# Antibody Fv designs against multifunctional methyltransferase subunit Trm112

Target sequence: MKLVTANFLTCAVKGCKTSSASFPLHFQDAELELEELDFQPEFIRNIIPRVDWDGLRVTANELGFSNLPEKKPEGEALNDEQTLKDLHRLLLETHVIEGKLVCGNCGHEYLIKEGIANFLLPSHLGLGLPDRIYIVAC

Starting Fv, numbered sequentially along each chain: VH: EVQLLESGGGLVQPGGSLRLSCAASGFTLEYRAITWVRQAPGKGLEWVSSISSRQGKIYYADSVKGRFTISRDNSKNTLYLQMNSLRAEDTAVYYCAKIRRIFRPKESTSLWGRGTLVTVSS VL: DIQMTQSPSSLSASVGDRVTITCRASQSVDGFLNWYQQKPGKAPKLLIYAVKRLASGVPSRFSGSGSGTDFTLTISSLQPEDFATYYCQQIDTKIGTFGQGTKLEIK

The two are predicted to dock like this:
Amino acid sequence: MKLVTANFLTCAVKGCKTSSASFPLHFQDAELELEELDFQPEFIRNIIPRVDWDGLRVTANELGFSNLPEKKPEGEALNDEQTLKDLHRLLLETHVIEGKLVCGNCGHEYLIKEGIANFLLPSHLGLGLPDRIYIVAC
Amino acid sequence: EVQLLESGGGLVQPGGSLRLSCAASGFTLEYRAITWVRQAPGKGLEWVSSISSRQGKIYYADSVKGRFTISRDNSKNTLYLQMNSLRAEDTAVYYCAKIRRIFRPKESTSLWGRGTLVTVSS
Amino acid sequence: DIQMTQSPSSLSASVGDRVTITCRASQSVDGFLNWYQQKPGKAPKLLIYAVKRLASGVPSRFSGSGSGTDFTLTISSLQPEDFATYYCQQIDTKIGTFGQGTKLEIK
């Protein structure tokens, strides 16, 4: 699972839609793999305005990445090649291949195996699979 | 109980070939990144080659590109290093290792085989 | 490739001393730096992963720190069993590179 994908996920358990603690989901016991991709600066420029920066900083710190600026890059900062390369590496080239995502509101654990997060809920926890589980920006 | 075991080392003349094997037990190689690392006598550790866990992407050190080939046989749960056009500077103990990028601990370990010696000498 | 330079190349110290070994990267390394201990005739043993995390069964006298290009391994009170060679490794890229090693000798 790419790190950028995690920034667009919220807990699917009933009642979590209205809680600010349902996002971001929190990584635990994460194993990472780095996968080189062709540099895509325009994709990064287009996605950064849509990223929840506070959520990304929480996620990055939990995974041991400490170099994110406190403020989201805007305007001329998105022309700096090193800033774009750092974000490209973090958002697109960093994969969580095993571990779990934990909701800060309800504590539900979404397992990640072989790079795939399981968002299927037991029927007693939800009213069915919400379409929001499948909403992945970009 | 997880283990890696290297084999196939030995004495070979310059220009010769050897194939090293790394047999895994207690886990499946197909879903894991595995690395070959070598150490010349009295020298440091040198990364040689690796295969990634997801897409099976293959990477080589510049010193071995075009001469060494890493491969994985998932049916035998075994990683191979085919070494061709061997040189004296390839003399080393060769390790296979499972080197992980784990950030939150539940107990993290690095898994290394015991190594197999390759000697390239006339 | 990211080159890793260790300092010092060798070190002599007494039991109970505080020992610091440094590792400098040719480019910034963000979070994926390992330290290994290797004794003669043995495979390397992981001491530290993710810059500062202790591997399983590693004594608390070992610690790691650093960011960017500069990283340190510290042994707070040297023990006789700590005689070994120590290596840093970056795995921040797909090509994991090692430092040249630091040989630690006990006086």

All structures and binding outcomes here are computed predictions, and none has been measured.

## 1. Light Asp92Phe

Light Asp92, in CDR-L3, makes a salt bridge and a backbone hydrogen bond with Arg89 on a target helix. Should Asp92Phe be adopted, the target is predicted to be held much more tightly than by the starting design. Phe92 keeps the backbone bond and packs against target Phe65 and Arg89. Covering this nonpolar surface probably outweighs the lost charge pair. This mutant becomes the current lead.

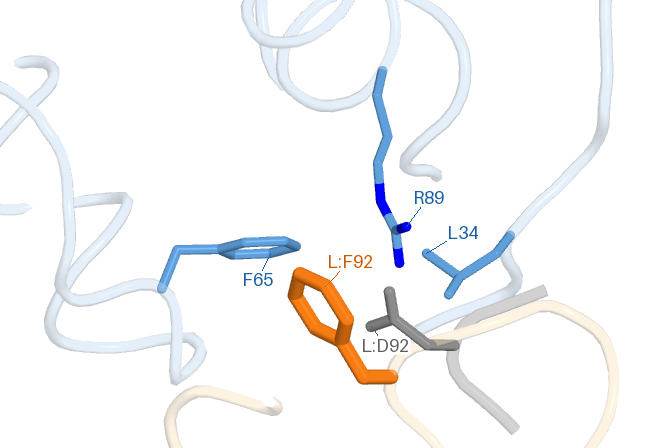
Light Asp92Phe, with the old side chain gray, the new one orange, and target Leu34, Phe65 and Arg89 blue. Throughout, dashed lines are the polar contacts of just the one model drawn; only those that persist from model to model count as bonds in the text.

## 2. Heavy Arg101Ile

Heavy Arg101, in CDR-H3, pairs its backbone with target Leu32 and lies against Leu32 and Leu34, both on a strand. With Arg101Ile in place, the binder is predicted to fall far short of the current lead. Ile101 retains the Leu32 contacts but misses Leu34, suggesting that arginine's long side chain supplies needed reach. The change is dropped.

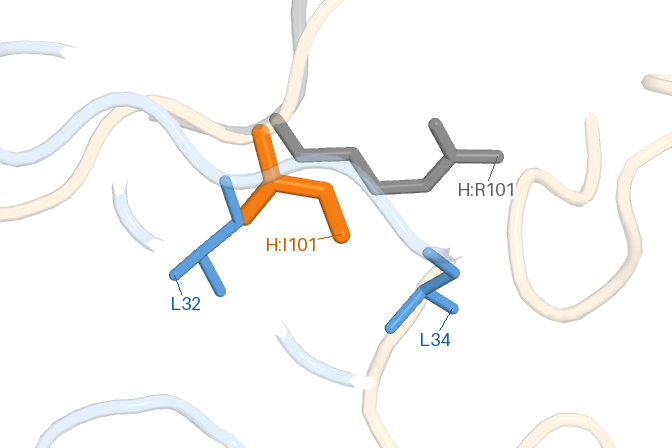
Heavy Arg101Ile with target Leu32 and Leu34.

## 3. Heavy Ser52His + light Phe32Leu

Heavy Ser52, in CDR-H2, grazes target Glu33 and Glu35, while light Phe32, in CDR-L1, rests on target Leu32, Gly64 and Phe65. What this pair does is sharply reduce predicted binding. The complex cannot be modelled reliably, so the new contacts are unknown. Histidine may crowd the interface, or leucine may cover less than the ring does, but their effects cannot be separated. Neither is kept.

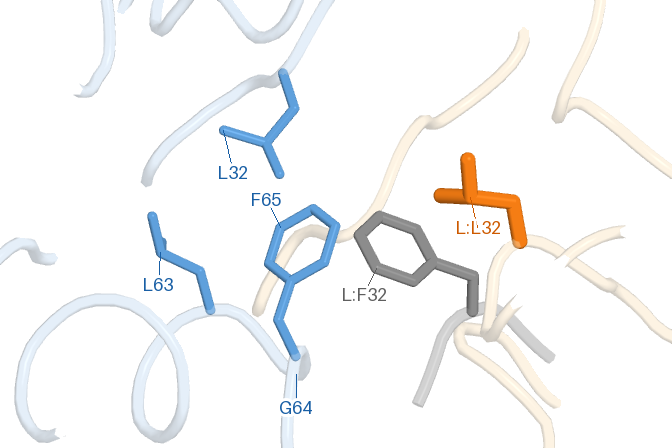
Light Phe32Leu with target Leu32, Leu63, Gly64 and Phe65.

## 4. Heavy Arg100Tyr

Heavy Arg100, in CDR-H3, lies along target Glu31 and forms a salt bridge with it. Should Arg100Tyr be adopted, the target is expected to be held far more weakly. Tyr100 still touches Glu31, but the binder shifts, and heavy Arg101 and Phe103 lose their backbone bonds to target Leu32 and Ala30. The charge pair likely helps align the loop with this strand. Arg100 stays.

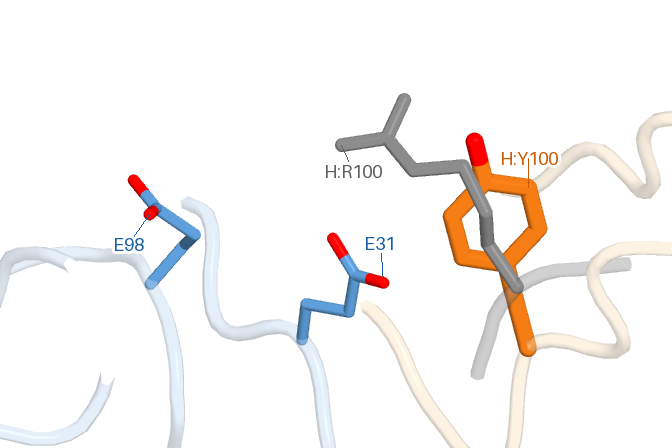
Heavy Arg100Tyr with target Glu31 and Glu98.

## 5. Light Phe32Asp

Light Phe32 covers the patch formed by target Leu32, Gly64 and Phe65. With Phe32Asp in place, the modelled binder badly underperforms the current lead. Asp32 trades that packing for a salt bridge to target Arg89, and the binder sits differently. A small, charged side chain seems a poor substitute for a ring on this nonpolar surface. The change is discarded.

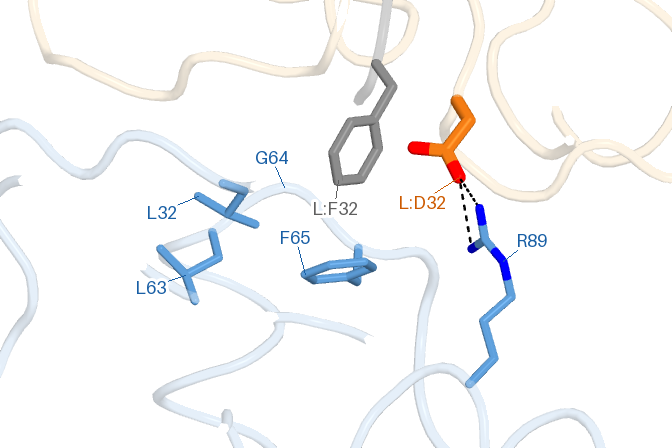
Light Phe32Asp with target Leu32, Leu63, Gly64, Phe65 and Arg89.

## 6. Heavy Arg32Tyr

Heavy Arg32, in CDR-H1, forms a salt bridge with target Glu98. What Arg32Tyr does is leave predicted binding about as it was. Tyr32 hydrogen-bonds to Glu98 and leans on target Glu31, while light Phe92 loses its backbone bond to target Arg89. Gains and losses may roughly cancel. The current lead keeps Arg32.

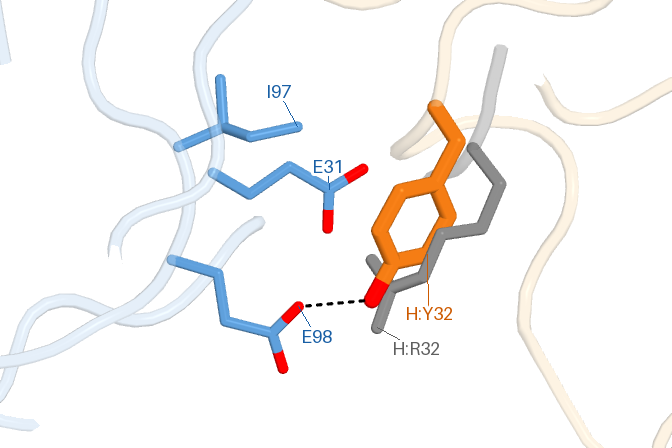
Heavy Arg32Tyr with target Glu31, Ile97 and Glu98.

## 7. Heavy Arg100Gly + light Asp30Ser

Heavy Arg100 pairs with target Glu31. Light Asp30, in CDR-L1, packs on target Phe65 and hydrogen-bonds to Asn67 and the Ser66 backbone in the same loop. Should both changes be adopted, the predicted hold on the target is much weaker. Gly100 and Ser30 only brush Glu31 and Asn67, respectively, and light Gly31 loses its backbone bond to target Gly64. Losing Arg100 fits mutant 4, though either truncation could contribute. Both are dropped.

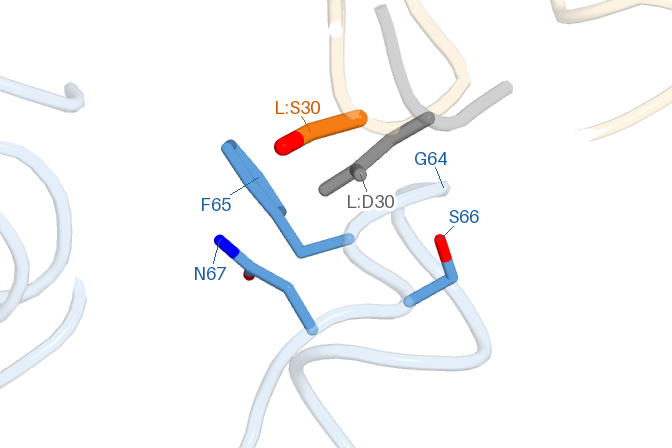
Light Asp30Ser with target Gly64, Phe65, Ser66 and Asn67.

## 8. Light Gly31Ile

Light Gly31, in CDR-L1, hydrogen-bonds backbone to backbone with target Gly64. With Gly31Ile in place, the binder is computed to trail the current lead by a wide margin. No dependable binding arrangement emerges. The close approach of the two backbones probably leaves no room for a branched side chain. Gly31 is retained.

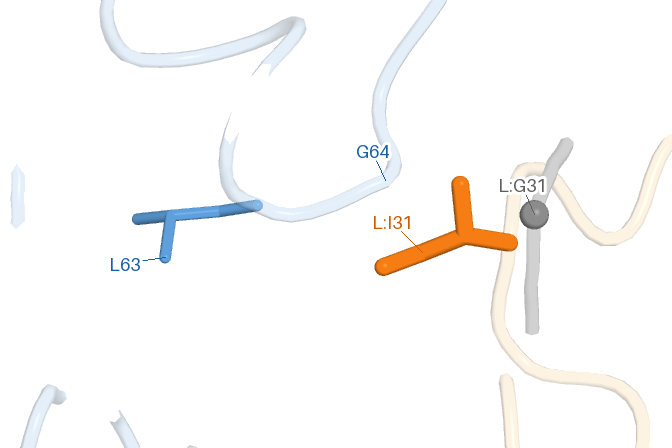
Light Gly31Ile laid onto the earlier design's pose, with target Leu63 and Gly64.

## 9. Heavy Ala33Ser + light Asp30Asn

Heavy Ala33, in CDR-H1, has only a glancing contact with target Glu33, while light Asp30 engages target Phe65, Ser66 and Asn67. What the two changes do is boost predicted binding. Ser33 makes no lasting target contact, and Asn30 keeps the Phe65 packing and Ser66 bond but loses the bond to Asn67. These contacts do not explain the gain. Removing a negative charge near an acidic target surface may help, but neither change is tested alone. Both enter the current lead.

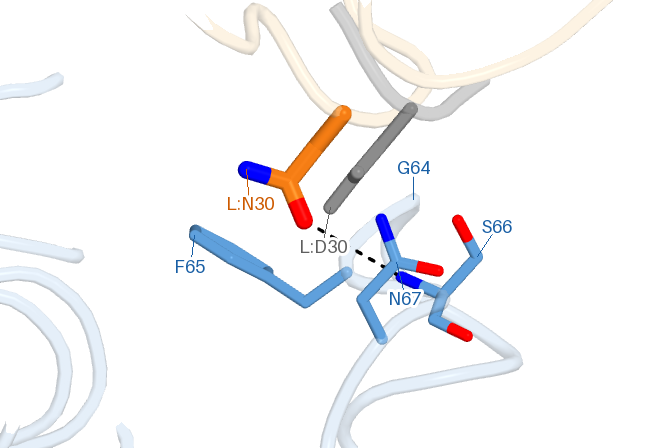
Light Asp30Asn with target Gly64, Phe65, Ser66 and Asn67.

## 10. Heavy Pro105Ser

Heavy Pro105, in CDR-H3, just reaches Asp29 in a target loop. Should Pro105Ser be adopted, the target is predicted to be held more tightly. Ser105 hydrogen-bonds to Asp29, replacing a backbone bond from heavy Lys106. Heavy Arg104 gains packing on target Gln28 and gives up a salt bridge to Glu62. Unlike proline, serine can donate hydrogen bonds, which likely suits the carboxylate. The change joins the current lead.

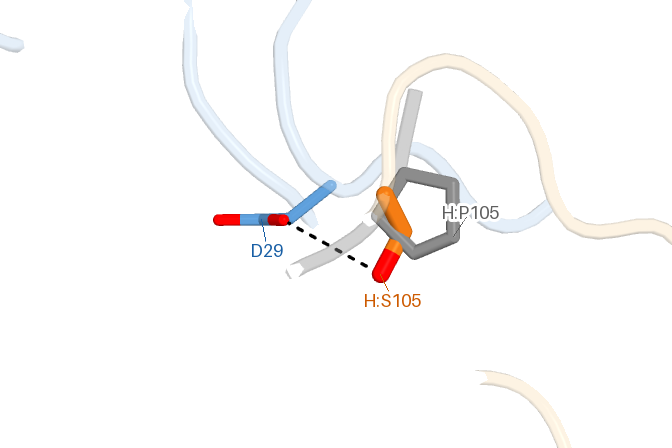
Heavy Pro105Ser with target Asp29.

## 11. Heavy Phe103Ile

Heavy Phe103, in CDR-H3, pairs its backbone with target Ala30 and packs against Leu32, Leu63 and Gly64. With Phe103Ile in place, the binder is predicted to do far worse than the current lead. Ile103 keeps the backbone bond but packs only on Leu63, and heavy Ser105 loses its bond to target Asp29. Isoleucine appears too short to span the site between strand and helix. Phe103 stays.

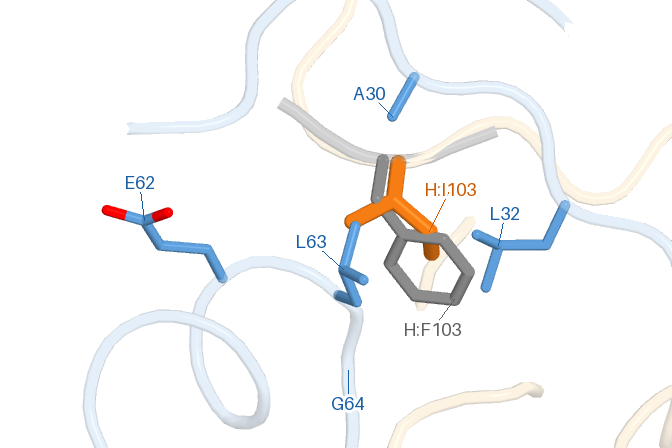
Heavy Phe103Ile with target Ala30, Leu32, Glu62, Leu63 and Gly64.

## 12. Heavy Phe103Tyr + heavy Arg104Phe

Heavy Phe103 sits against target Leu32, Leu63 and Gly64. Its neighbor Arg104 hydrogen-bonds to the backbones of target Phe27 and Asp29 and packs on Phe27, Gln28 and Glu62. What this pair does is greatly reduce modelled binding. Tyr103 preserves the ring's contacts and adds a backbone bond to Asp29. Phe104 retains only the Asp29 and Glu62 contacts, and heavy Ser105 lets go of Asp29. Losing arginine is a plausible cause, although tyrosine's hydroxyl could also be unfavorable. Neither change is kept.

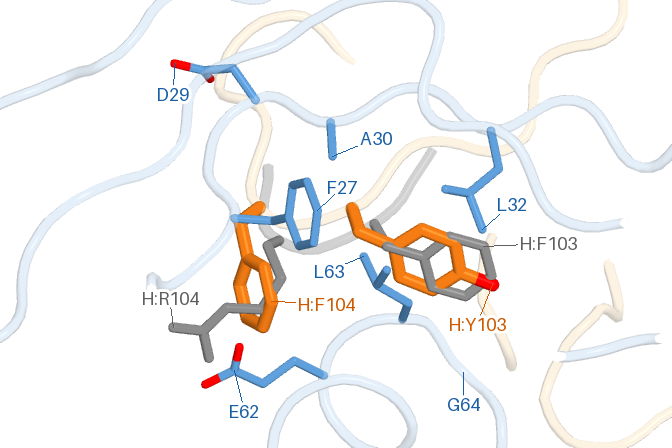
Heavy Phe103Tyr + Arg104Phe with target Phe27, Asp29, Ala30, Leu32, Glu62, Leu63 and Gly64.

## 13. Heavy Arg101Ile

This change is now tried on the updated lead, where heavy Arg101 still bonds to the target Leu32 backbone and packs on Leu32 and Leu34. Should Arg101Ile be adopted here, the target is expected to be held much more weakly. Ile101 merely skims target Ala30, Glu31 and Leu32, and the light chain loses contacts with target Gly64 and Phe65. As in mutant 2, the Leu34 contact disappears, again pointing to side-chain length. The change is dropped.

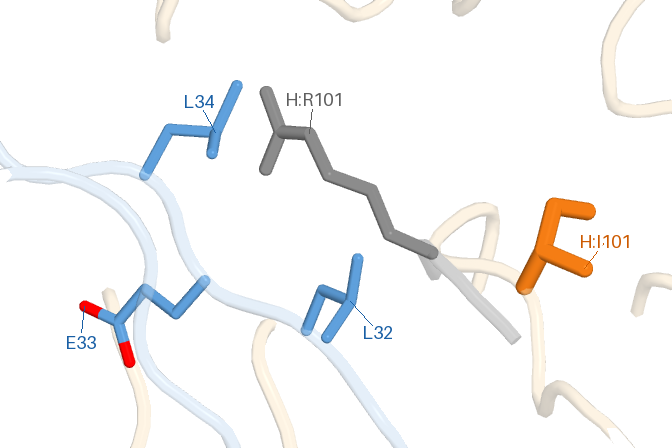
Heavy Arg101Ile with target Leu32, Glu33 and Leu34.

## 14. Heavy Phe103Leu

Heavy Phe103 bonds to the target Ala30 backbone, and its ring meets Leu32, Leu63 and Gly64. With Phe103Leu in place, the predicted binder falls well behind the current lead. Leu103 keeps all but the Gly64 contact, while heavy Arg104 loses interactions with target Phe27, Gln28 and Glu62. Together with mutant 11, this suggests that the ring's size and shape both fill the site and steady the neighboring loop residues. The current lead stands.

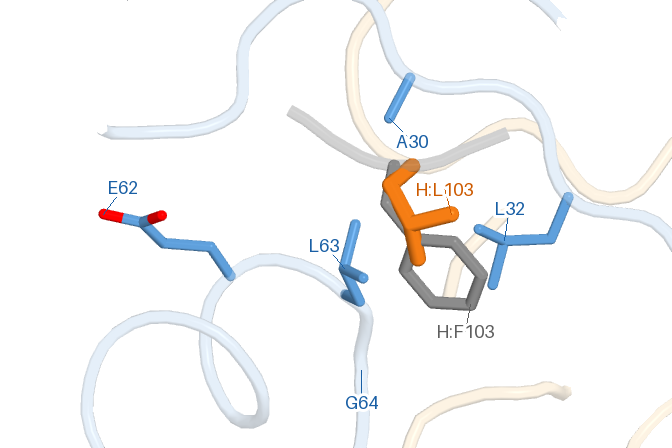
Heavy Phe103Leu with target Ala30, Leu32, Glu62, Leu63 and Gly64.

## Best design

Mutant 10 is the best overall, carrying heavy Ala33Ser + heavy Pro105Ser + light Asp30Asn + light Asp92Phe. It is predicted to bind far better than the starting Fv, and its interface is modelled with confidence.

Final sequence: VH: EVQLLESGGGLVQPGGSLRLSCAASGFTLEYRSITWVRQAPGKGLEWVSSISSRQGKIYYADSVKGRFTISRDNSKNTLYLQMNSLRAEDTAVYYCAKIRRIFRSKESTSLWGRGTLVTVSS VL: DIQMTQSPSSLSASVGDRVTITCRASQSVNGFLNWYQQKPGKAPKLLIYAVKRLASGVPSRFSGSGSGTDFTLTISSLQPEDFATYYCQQIFTKIGTFGQGTKLEIK

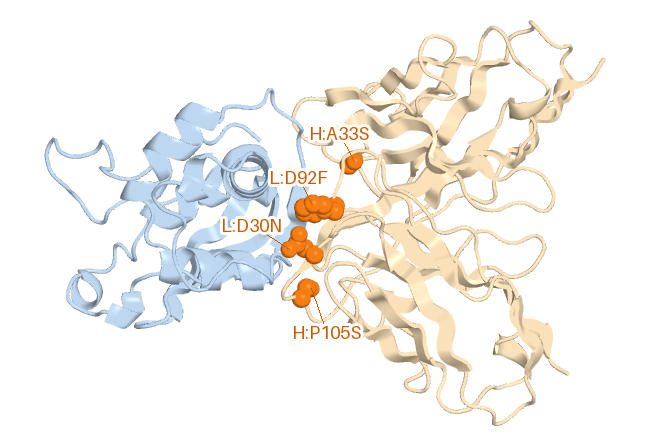
The whole final complex, with the target pale blue, the binder pale orange and side chains that differ from the start as orange spheres.

## What the predictions favor

The predictions favor aromatic rings on the nonpolar surface around target Leu32, Leu63, Gly64 and Phe65, supplied by phenylalanines at heavy 103, light 32 and light 92. Glycine at light 31 appears to let the backbone approach target Gly64. Asparagine at light 30 is compatible with the same loop, though its benefit is seen only alongside heavy Ser33.

Along target residues 27 to 34, they favor backbone pairing with CDR-H3, supported by a positive charge at heavy 100 for Glu31, a long side chain at heavy 101 to reach Leu34, and a small hydrogen-bond donor at heavy 105 for Asp29. Heavy Arg104 is probably worth keeping, while heavy 32 accepts either arginine or tyrosine.

The changes to avoid, by these predictions, are isoleucine or leucine at heavy 103, loss of arginine at heavy 100 or 101, bulk at light 31, and trading the ring at light 32 for a salt bridge.